The site on this MagZ family protein from Erysipelothrix posed a mixed chemical problem. A helical surface crowded with glutamates and aspartates lay beside a patch of aromatic residues and methionines, so a single minibinder had to accommodate both dense negative charge and a stretch of oily surface. All the structures and binding effects described here came from computation, not from measurement.

The target sequence was: MTEIFEIIDAMRKQFGWDQSDTKETMSHFLLDEAKELVESLNEPEEAFKKELADVLMYAFAICMDEGYDVKTLIEDKANEVKQREY

The 73-residue binder started as: SRREREFIEVILEMRESLRRMERDGASAADIAYMRRKLRKAESMRERVRASGDRLQNSWPVLGALFDARDALA

A model of the two together, with the target as the first chain:
């Protein structure tokens, strides 16, 4: 996970984007990219994969900027779901 | 506004890049992705007009533009 955060951080610093992004703006862009992901289901697989990367980059950037540990976030939710009865 | 003019310049460049990609036989996936990001840039221009200069740069739109510039070089 640290390697993924380093990739995203390097990209944002190269263009100065890490100074202007907020939880609010990134959440709105994430929504945009999720909608585009659905649209890309009608496109070639490589276009879908590029769009999925766009979704992941914003979701991970929110975690990175807020100090969330991605693994912990997911494990806590998964444990919550496992405790439910069917 | 100045921000809106910046988005217009990006849009015009992306349109030219898309035309060249289609002419030069870029992959269907690259063309589809560029078209979708162009539509995104057009939507962003309208939101900048409505909100002034509050809208942040979209990483995927700018990335698509840079990729298109590299392919044309």
């Amino acid at each position: 996970m640290t390697e993924i955060f380093e990739i995203i951080d390097a990209m944002r610093k190269q263009f100065g984007w890490d100074q202007s992004d907020t939880k609010e703006t990134m959440s709105h862009f994430l929504l945009d990219e999720a909608k585009e992901l659905v649209e890309s289901l009608n496109e070639p697989e490589e276009a879908f994969k590029k769009e999925l990367a766009d979704v992941l980059m914003y979701a991970f950037a929110i975690c990175m900027d807020e100090g969330y540990d991605v693994k912990t976030l997911i494990e806590d939710k998964a444990n919550e779901v496992k405790q439910r009865e069917y | 506004s100045r921000r809106e003019r910046e988005f217009i310049e990006v849009i015009l460049e992306m349109r030219e890049s898309l035309r060249r990609m289609e002419r030069d036989g870029a992959s269907a996936a690259d063309i589809a992705y560029m078209r979708r990001k162009l539509r995104k840039a057009e939507s962003m221009r309208e939101r900048v007009r409505a909100s002034g200069d509050r809208l942040q740069n979209s990483w995927p739109v700018l990335g698509a533009l840079f990729d298109a510039r590299d392919a044309l070089a």

In the starting model, the binder's second helix ran along the acidic surface, while its third helix and the preceding loop faced the hydrophobic patch. Each trial mutated the best binder so far, which I call the baseline.

The first trial was Gly63Met, in the third helix, and it was predicted to bind better than the starting design. Glycine had made no lasting contact, whereas methionine rested against the target's Trp17, probably covering nonpolar surface that glycine could not reach. The pose also shifted: the binder's Tyr33 moved from target Lys50 to Glu43 and Ala47, and the binder's Asp30 lost its salt bridge to Lys50. The gain may therefore not have been purely local. This variant became the baseline.

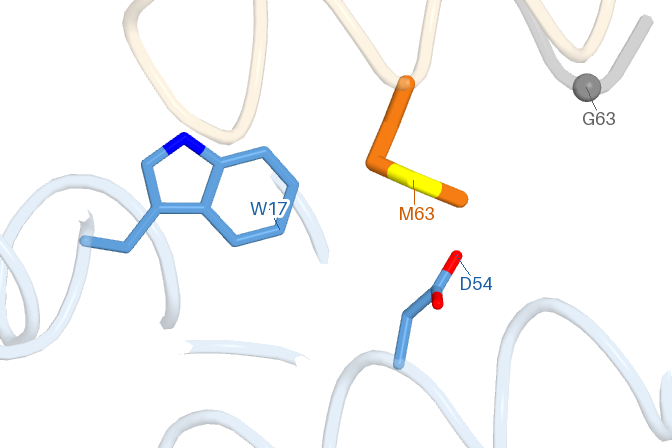
Gly63Met near target Trp17 and Asp54, with the old binder laid onto the new pose and, as in all close-ups, the old side chain gray, the new one orange and target residues blue. Here and below, any dashes link polar atoms that lie close in one sampled model; only those that persist from model to model count as bonds in the text.

With Arg39Tyr in the second helix, the binder was expected to hold the target about as well as the baseline did. Arginine had formed a salt bridge with target Glu39, and tyrosine found no stable partner. That ion pair apparently contributed little, as is common where water competes for the charges. The mutation was not kept.

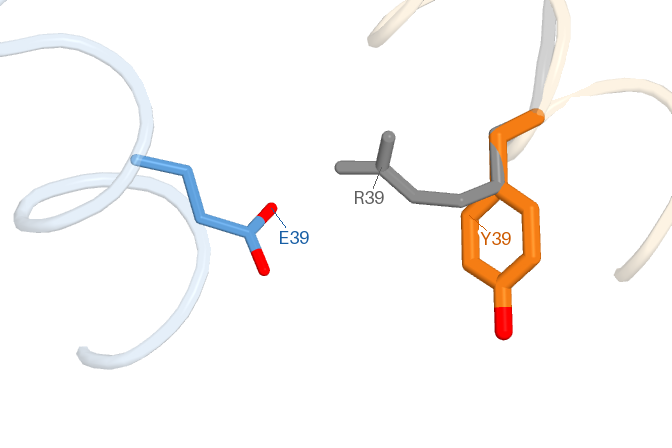
Arg39Tyr beside target Glu39.

The Leu62Met variant, altered in the third helix, was modelled as binding about as tightly as the baseline. Leucine had leaned on target Trp17, and methionine touched both Trp17 and Phe15. One medium-sized hydrophobic side chain seemed to serve as well as the other, and leucine stayed.

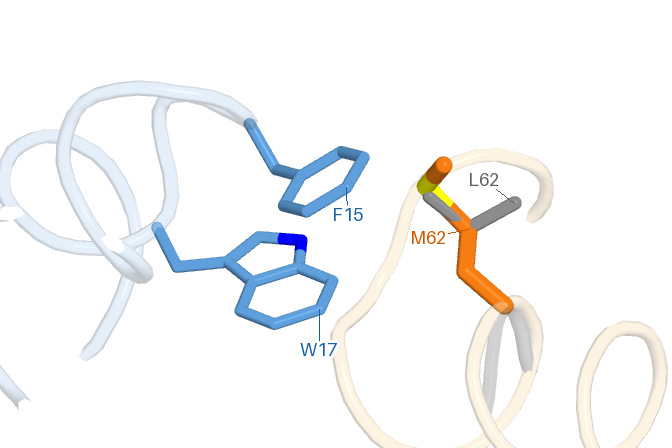
Leu62Met with target Phe15 and Trp17.

For Arg36Asn, in the second helix, the predicted affinity was far lower. Arginine had sat in a cluster of target glutamates, forming salt bridges with Glu36, Glu43 and Glu51 and lying against Glu39. With asparagine, the binder could not be placed reliably at all. A short, neutral amide presumably lacked both the reach and the charge to engage this cluster, and the baseline stood.

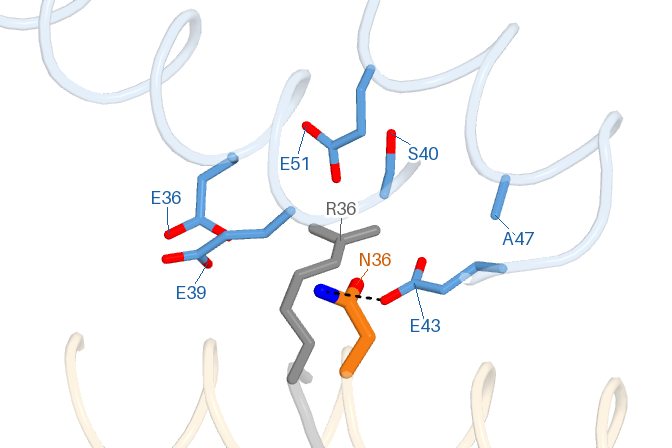
Arg36Asn among target Glu36, Glu39, Glu43 and Glu51.

Relative to the baseline, Ala32Gly in the second helix was predicted to bind equally well. Alanine had only grazed target Asn42 and Glu43, and glycine still brushed Glu43. Contacts elsewhere were traded, with the binder's Trp59 picking up target Met26 while its Leu62 left Trp17. The methyl group appeared to matter little, and the mutation was set aside.

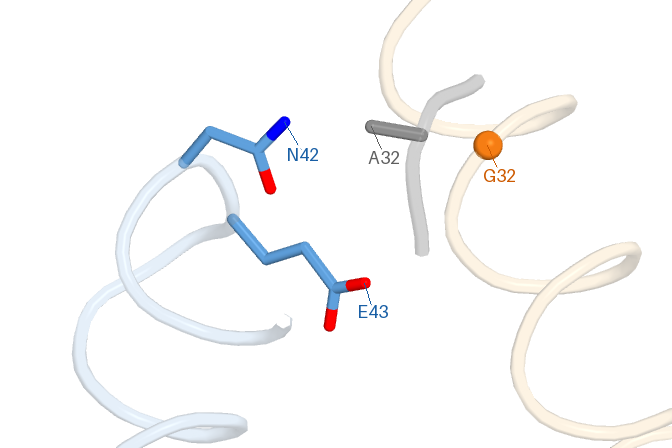
Ala32Gly near target Asn42 and Glu43.

With Arg47Ala, toward the end of the second helix, the binder was computed to bind far worse. The salt bridge from arginine to target Asp32 disappeared, and alanine put nothing in its place. More distant contacts also went, including binder Trp59 with target Met11 and binder Leu62 with target Trp17. A long, positive side chain here may have helped seat the whole binder. Arginine was retained.

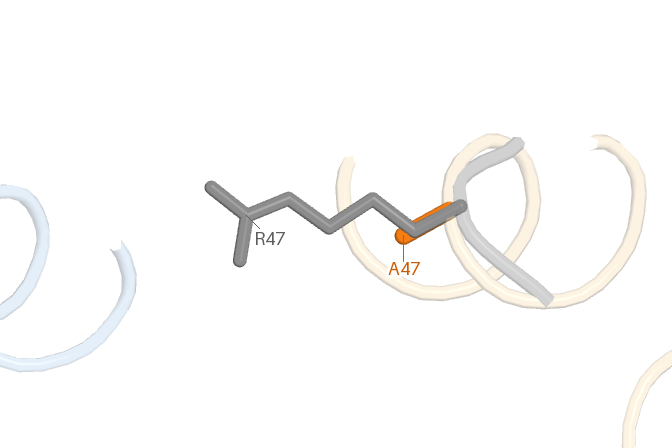
Arg47Ala, with the old binder laid onto the new pose and no target residue close enough to draw.

The Arg47Asn variant was predicted to bind far less tightly than the baseline, and was also dropped. Asparagine made no persistent contact in place of the bridge to target Asp32, and the pose shifted, taking the binder's Tyr33 off target Glu43 and Ala47. Polarity alone did not seem to substitute for length and positive charge.

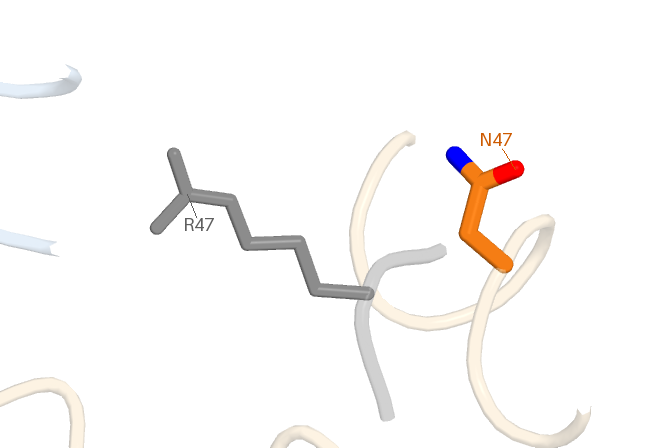
Arg47Asn, with the old binder laid onto the new pose and no target residue near enough to appear.

Arg36Glu gave a far lower computed affinity and was discarded. The mutation put a carboxylate where arginine had paired with target Glu36, Glu43 and Glu51, and no dependable pose emerged. Repulsion was a likely factor, although the asparagine result suggested that losing the arginine was damaging enough by itself.

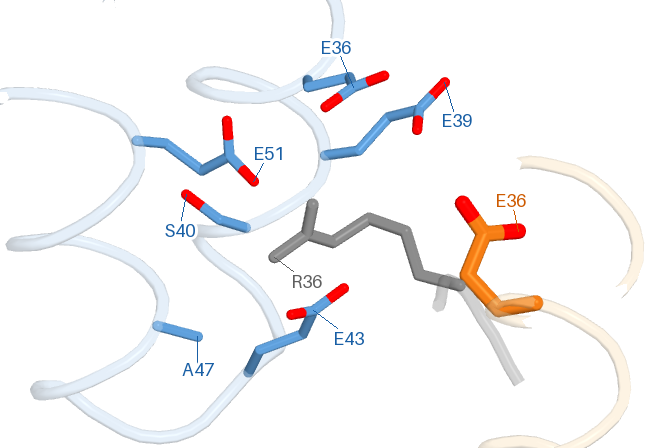
Arg36Glu with target Glu36, Glu39, Glu43 and Glu51.

Against the baseline, Ser58Pro + Pro60Phe was predicted to bind worse. Ser58, in the loop before the third helix, had lightly touched target Trp17, and Pro60, early in that helix, had rested on target Phe29. Neither replacement held a contact, and the binder moved on the target. Relocating a proline could well have reshaped this turn, but the effects of the two mutations could not be separated. Neither was kept.

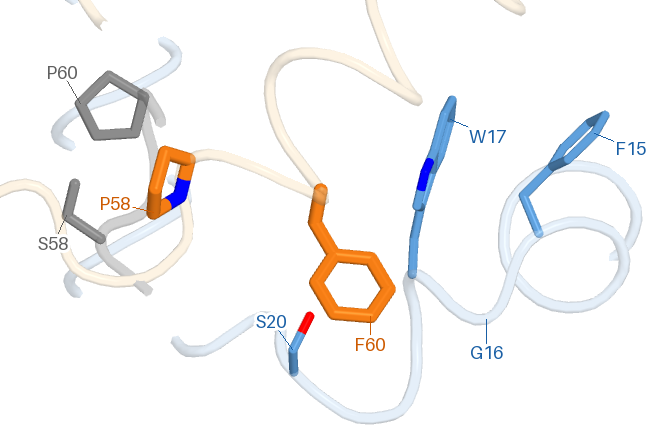
Ser58Pro + Pro60Phe near target Phe15, Gly16, Trp17 and Ser20, with the old binder laid onto the new pose.

With Arg36Asp + Phe66Ile, the binder was expected to bind far worse. The pair removed both the arginine from the target's glutamate cluster and the third-helix ring that had lain against target Phe15, leaving no trustworthy pose. Given the earlier substitutions at position 36, aspartate could plausibly have accounted for this alone, so the trial said little about isoleucine. The baseline was unchanged.

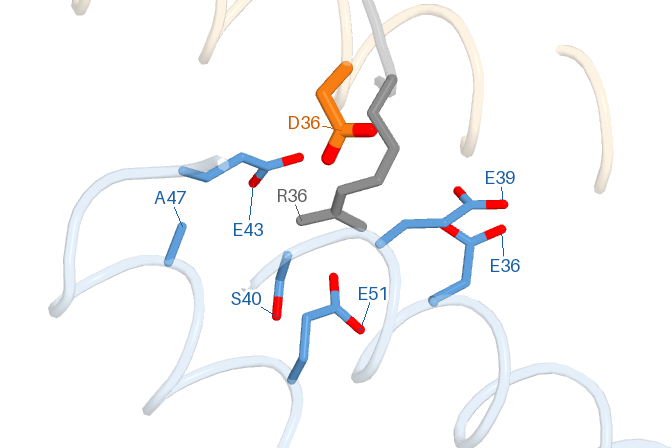
Arg36Asp among target Glu36, Glu39, Glu43 and Glu51.

The Ser58Pro + Phe66Ile variant was modelled as binding far less tightly and was not adopted. Again the binder's position was unresolved, this time with its Arg36 intact. Serine's contact with target Trp17 had been marginal, so the lost aromatic pairing with target Phe15 was a reasonable suspect. However, proline could also have strained the loop, and neither mutation was tested alone.

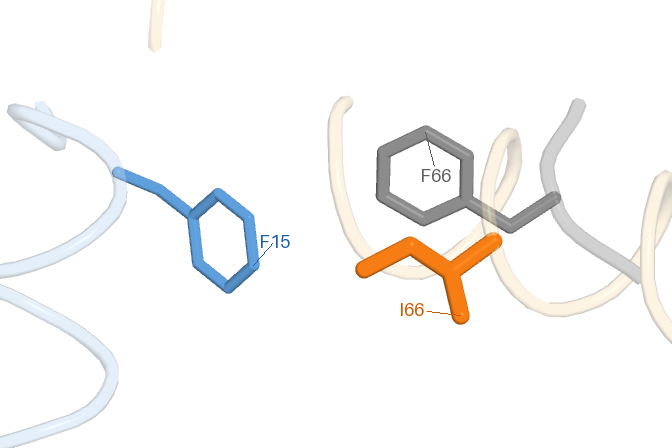
Phe66Ile beside target Phe15.

For Trp59Lys, at the start of the third helix, the predicted affinity was lower. Tryptophan had filled a largely hydrophobic pocket lined by target Met11, Arg12, Trp17, Met57, Tyr58 and Ala61. Lysine reached only Trp17 and Tyr58. A narrow, charged chain was probably a poor replacement for the broad indole ring, and tryptophan stayed.

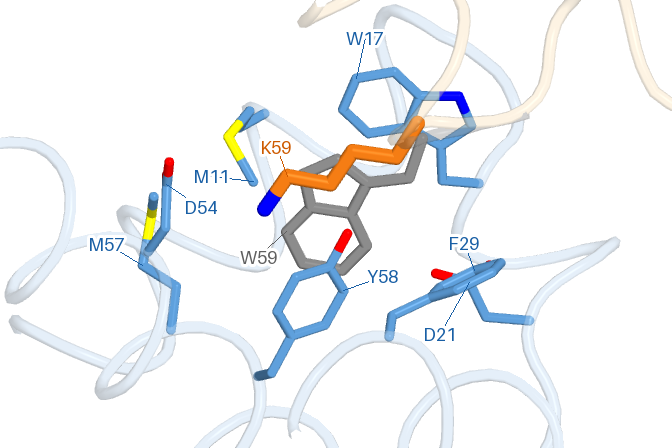
Trp59Lys with target Met11, Trp17, Asp21, Met57 and Tyr58.

Compared with the baseline, Ala73Gln was predicted to bind better. Neither alanine nor glutamine at the binder's C-terminus made sustained contact with the target, so the interface offered no explanation. The mutation was carried forward alongside Gly63Met.

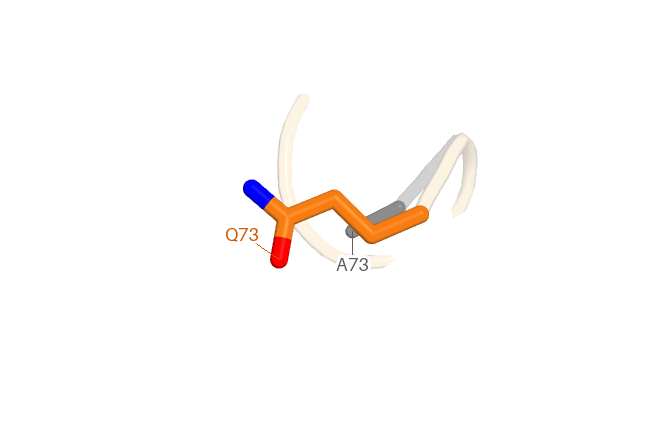
Ala73Gln, with no target residue close enough to draw.

With Lys37Tyr + Trp59Met, the binder was computed to bind far worse than this new baseline. In the second helix, lysine's salt bridge to target Glu51 gave way to a hydrogen bond from tyrosine. Methionine kept much of the pocket contact and gained a backbone hydrogen bond to target Asp21, but lost target Trp17, as did the backbone of the binder's Asn57. Either the missing charge or the missing ring could have contributed, and the pair was dropped.

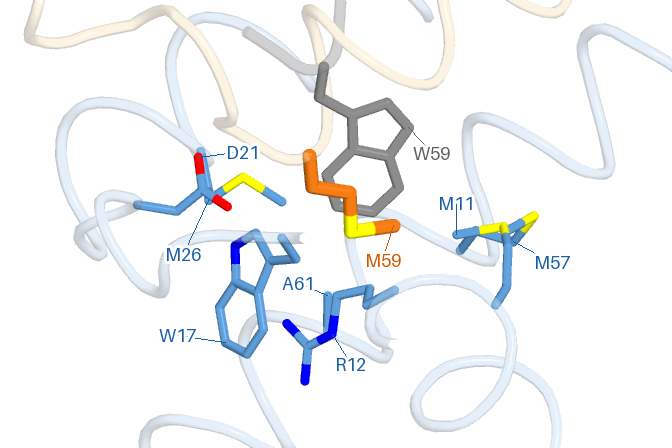
Trp59Met with target Met11, Arg12, Trp17, Asp21, Met57 and Ala61.

The Asp30Asn + Arg47Lys variant, with both mutations in the second helix, was predicted to bind more tightly and became the baseline. Position 30 just touched target Pro44 both before and after, while lysine only skimmed target Asp32, where arginine had made a salt bridge. The contacts thus did not explain the gain. Removing a negative charge near an acidic target may have helped, though neither mutation could be credited alone. Taken with the alanine and asparagine results, this suggested that position 47 needed a long, positive side chain more than that particular bridge.

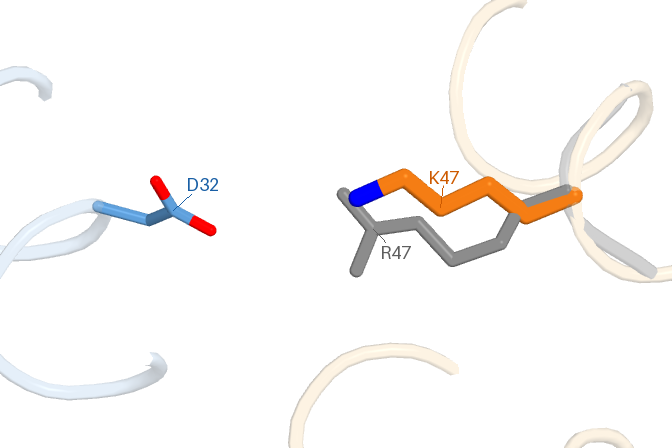
Arg47Lys near target Asp32.

Trp59Met on its own had a lower predicted affinity than the baseline and was not kept. Methionine contacted target Arg12, Met57, Tyr58 and Ala61, with a backbone hydrogen bond to Asp21, but gave up Met11 and Trp17. The binder's Asn57 and Met63 also lost Trp17. Hydrophobicity alone seemed insufficient without the bulk of the indole. The steeper fall with Lys37Tyr included hinted that the binder's Lys37 mattered too, although the baselines differed.

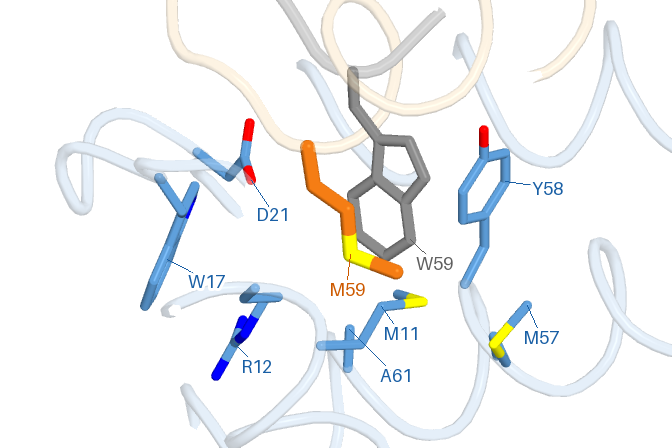
Trp59Met with target Met11, Arg12, Trp17, Asp21, Met57 and Tyr58.

Relative to the baseline, Leu62Gly was predicted to bind far worse and was discarded. In this background leucine lay against both target Phe15 and Trp17, whereas glycine scarcely reached Trp17. The backbone hydrogen bond from binder Asn57 to target Trp17 also went, as did the bridge from binder Lys40 to target Glu36. Since methionine had been tolerated, the likely cause was lost hydrophobic bulk, perhaps compounded by glycine loosening the helix.

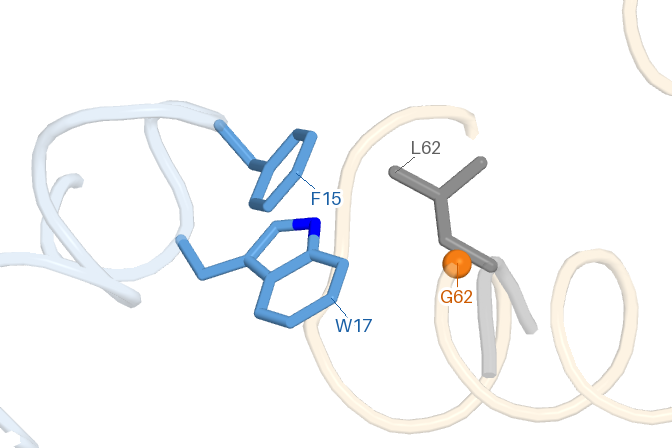
Leu62Gly with target Phe15 and Trp17.

The best design overall carried Asp30Asn + Arg47Lys + Gly63Met + Ala73Gln. It had a confidently modelled interface and was predicted to bind far better than the starting design.

Its sequence was: SRREREFIEVILEMRESLRRMERDGASAANIAYMRRKLRKAESMREKVRASGDRLQNSWPVLMALFDARDALQ

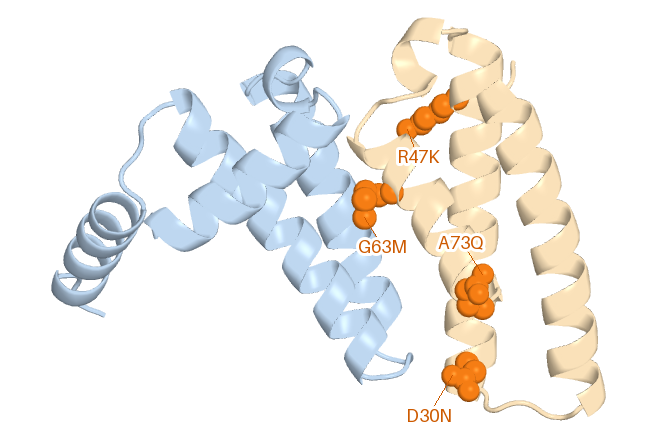
The whole final complex, with the target pale blue, the binder pale orange and the side chains that differ from the start as orange spheres.

On the acidic surface, the predictions favored long, positive binder side chains: arginine at 36 within the cluster of target Glu36, Glu43 and Glu51, arginine or lysine at 47 near target Asp32, and, less certainly, lysine at 37 against target Glu51. On the hydrophobic patch, they favored tryptophan at binder position 59 in the pocket, and leucine or methionine at 62 and methionine at 63 against target Trp17. Phenylalanine at 66 against target Phe15 and the original Ser58 and Pro60 looked worth keeping, though the evidence came only from paired mutations. Binder positions 32 and 39 tolerated the substitutions tried. The predictions argued against acidic or short neutral residues at 36, short neutral ones at 47, and any loss of hydrophobic bulk at 59 or 62.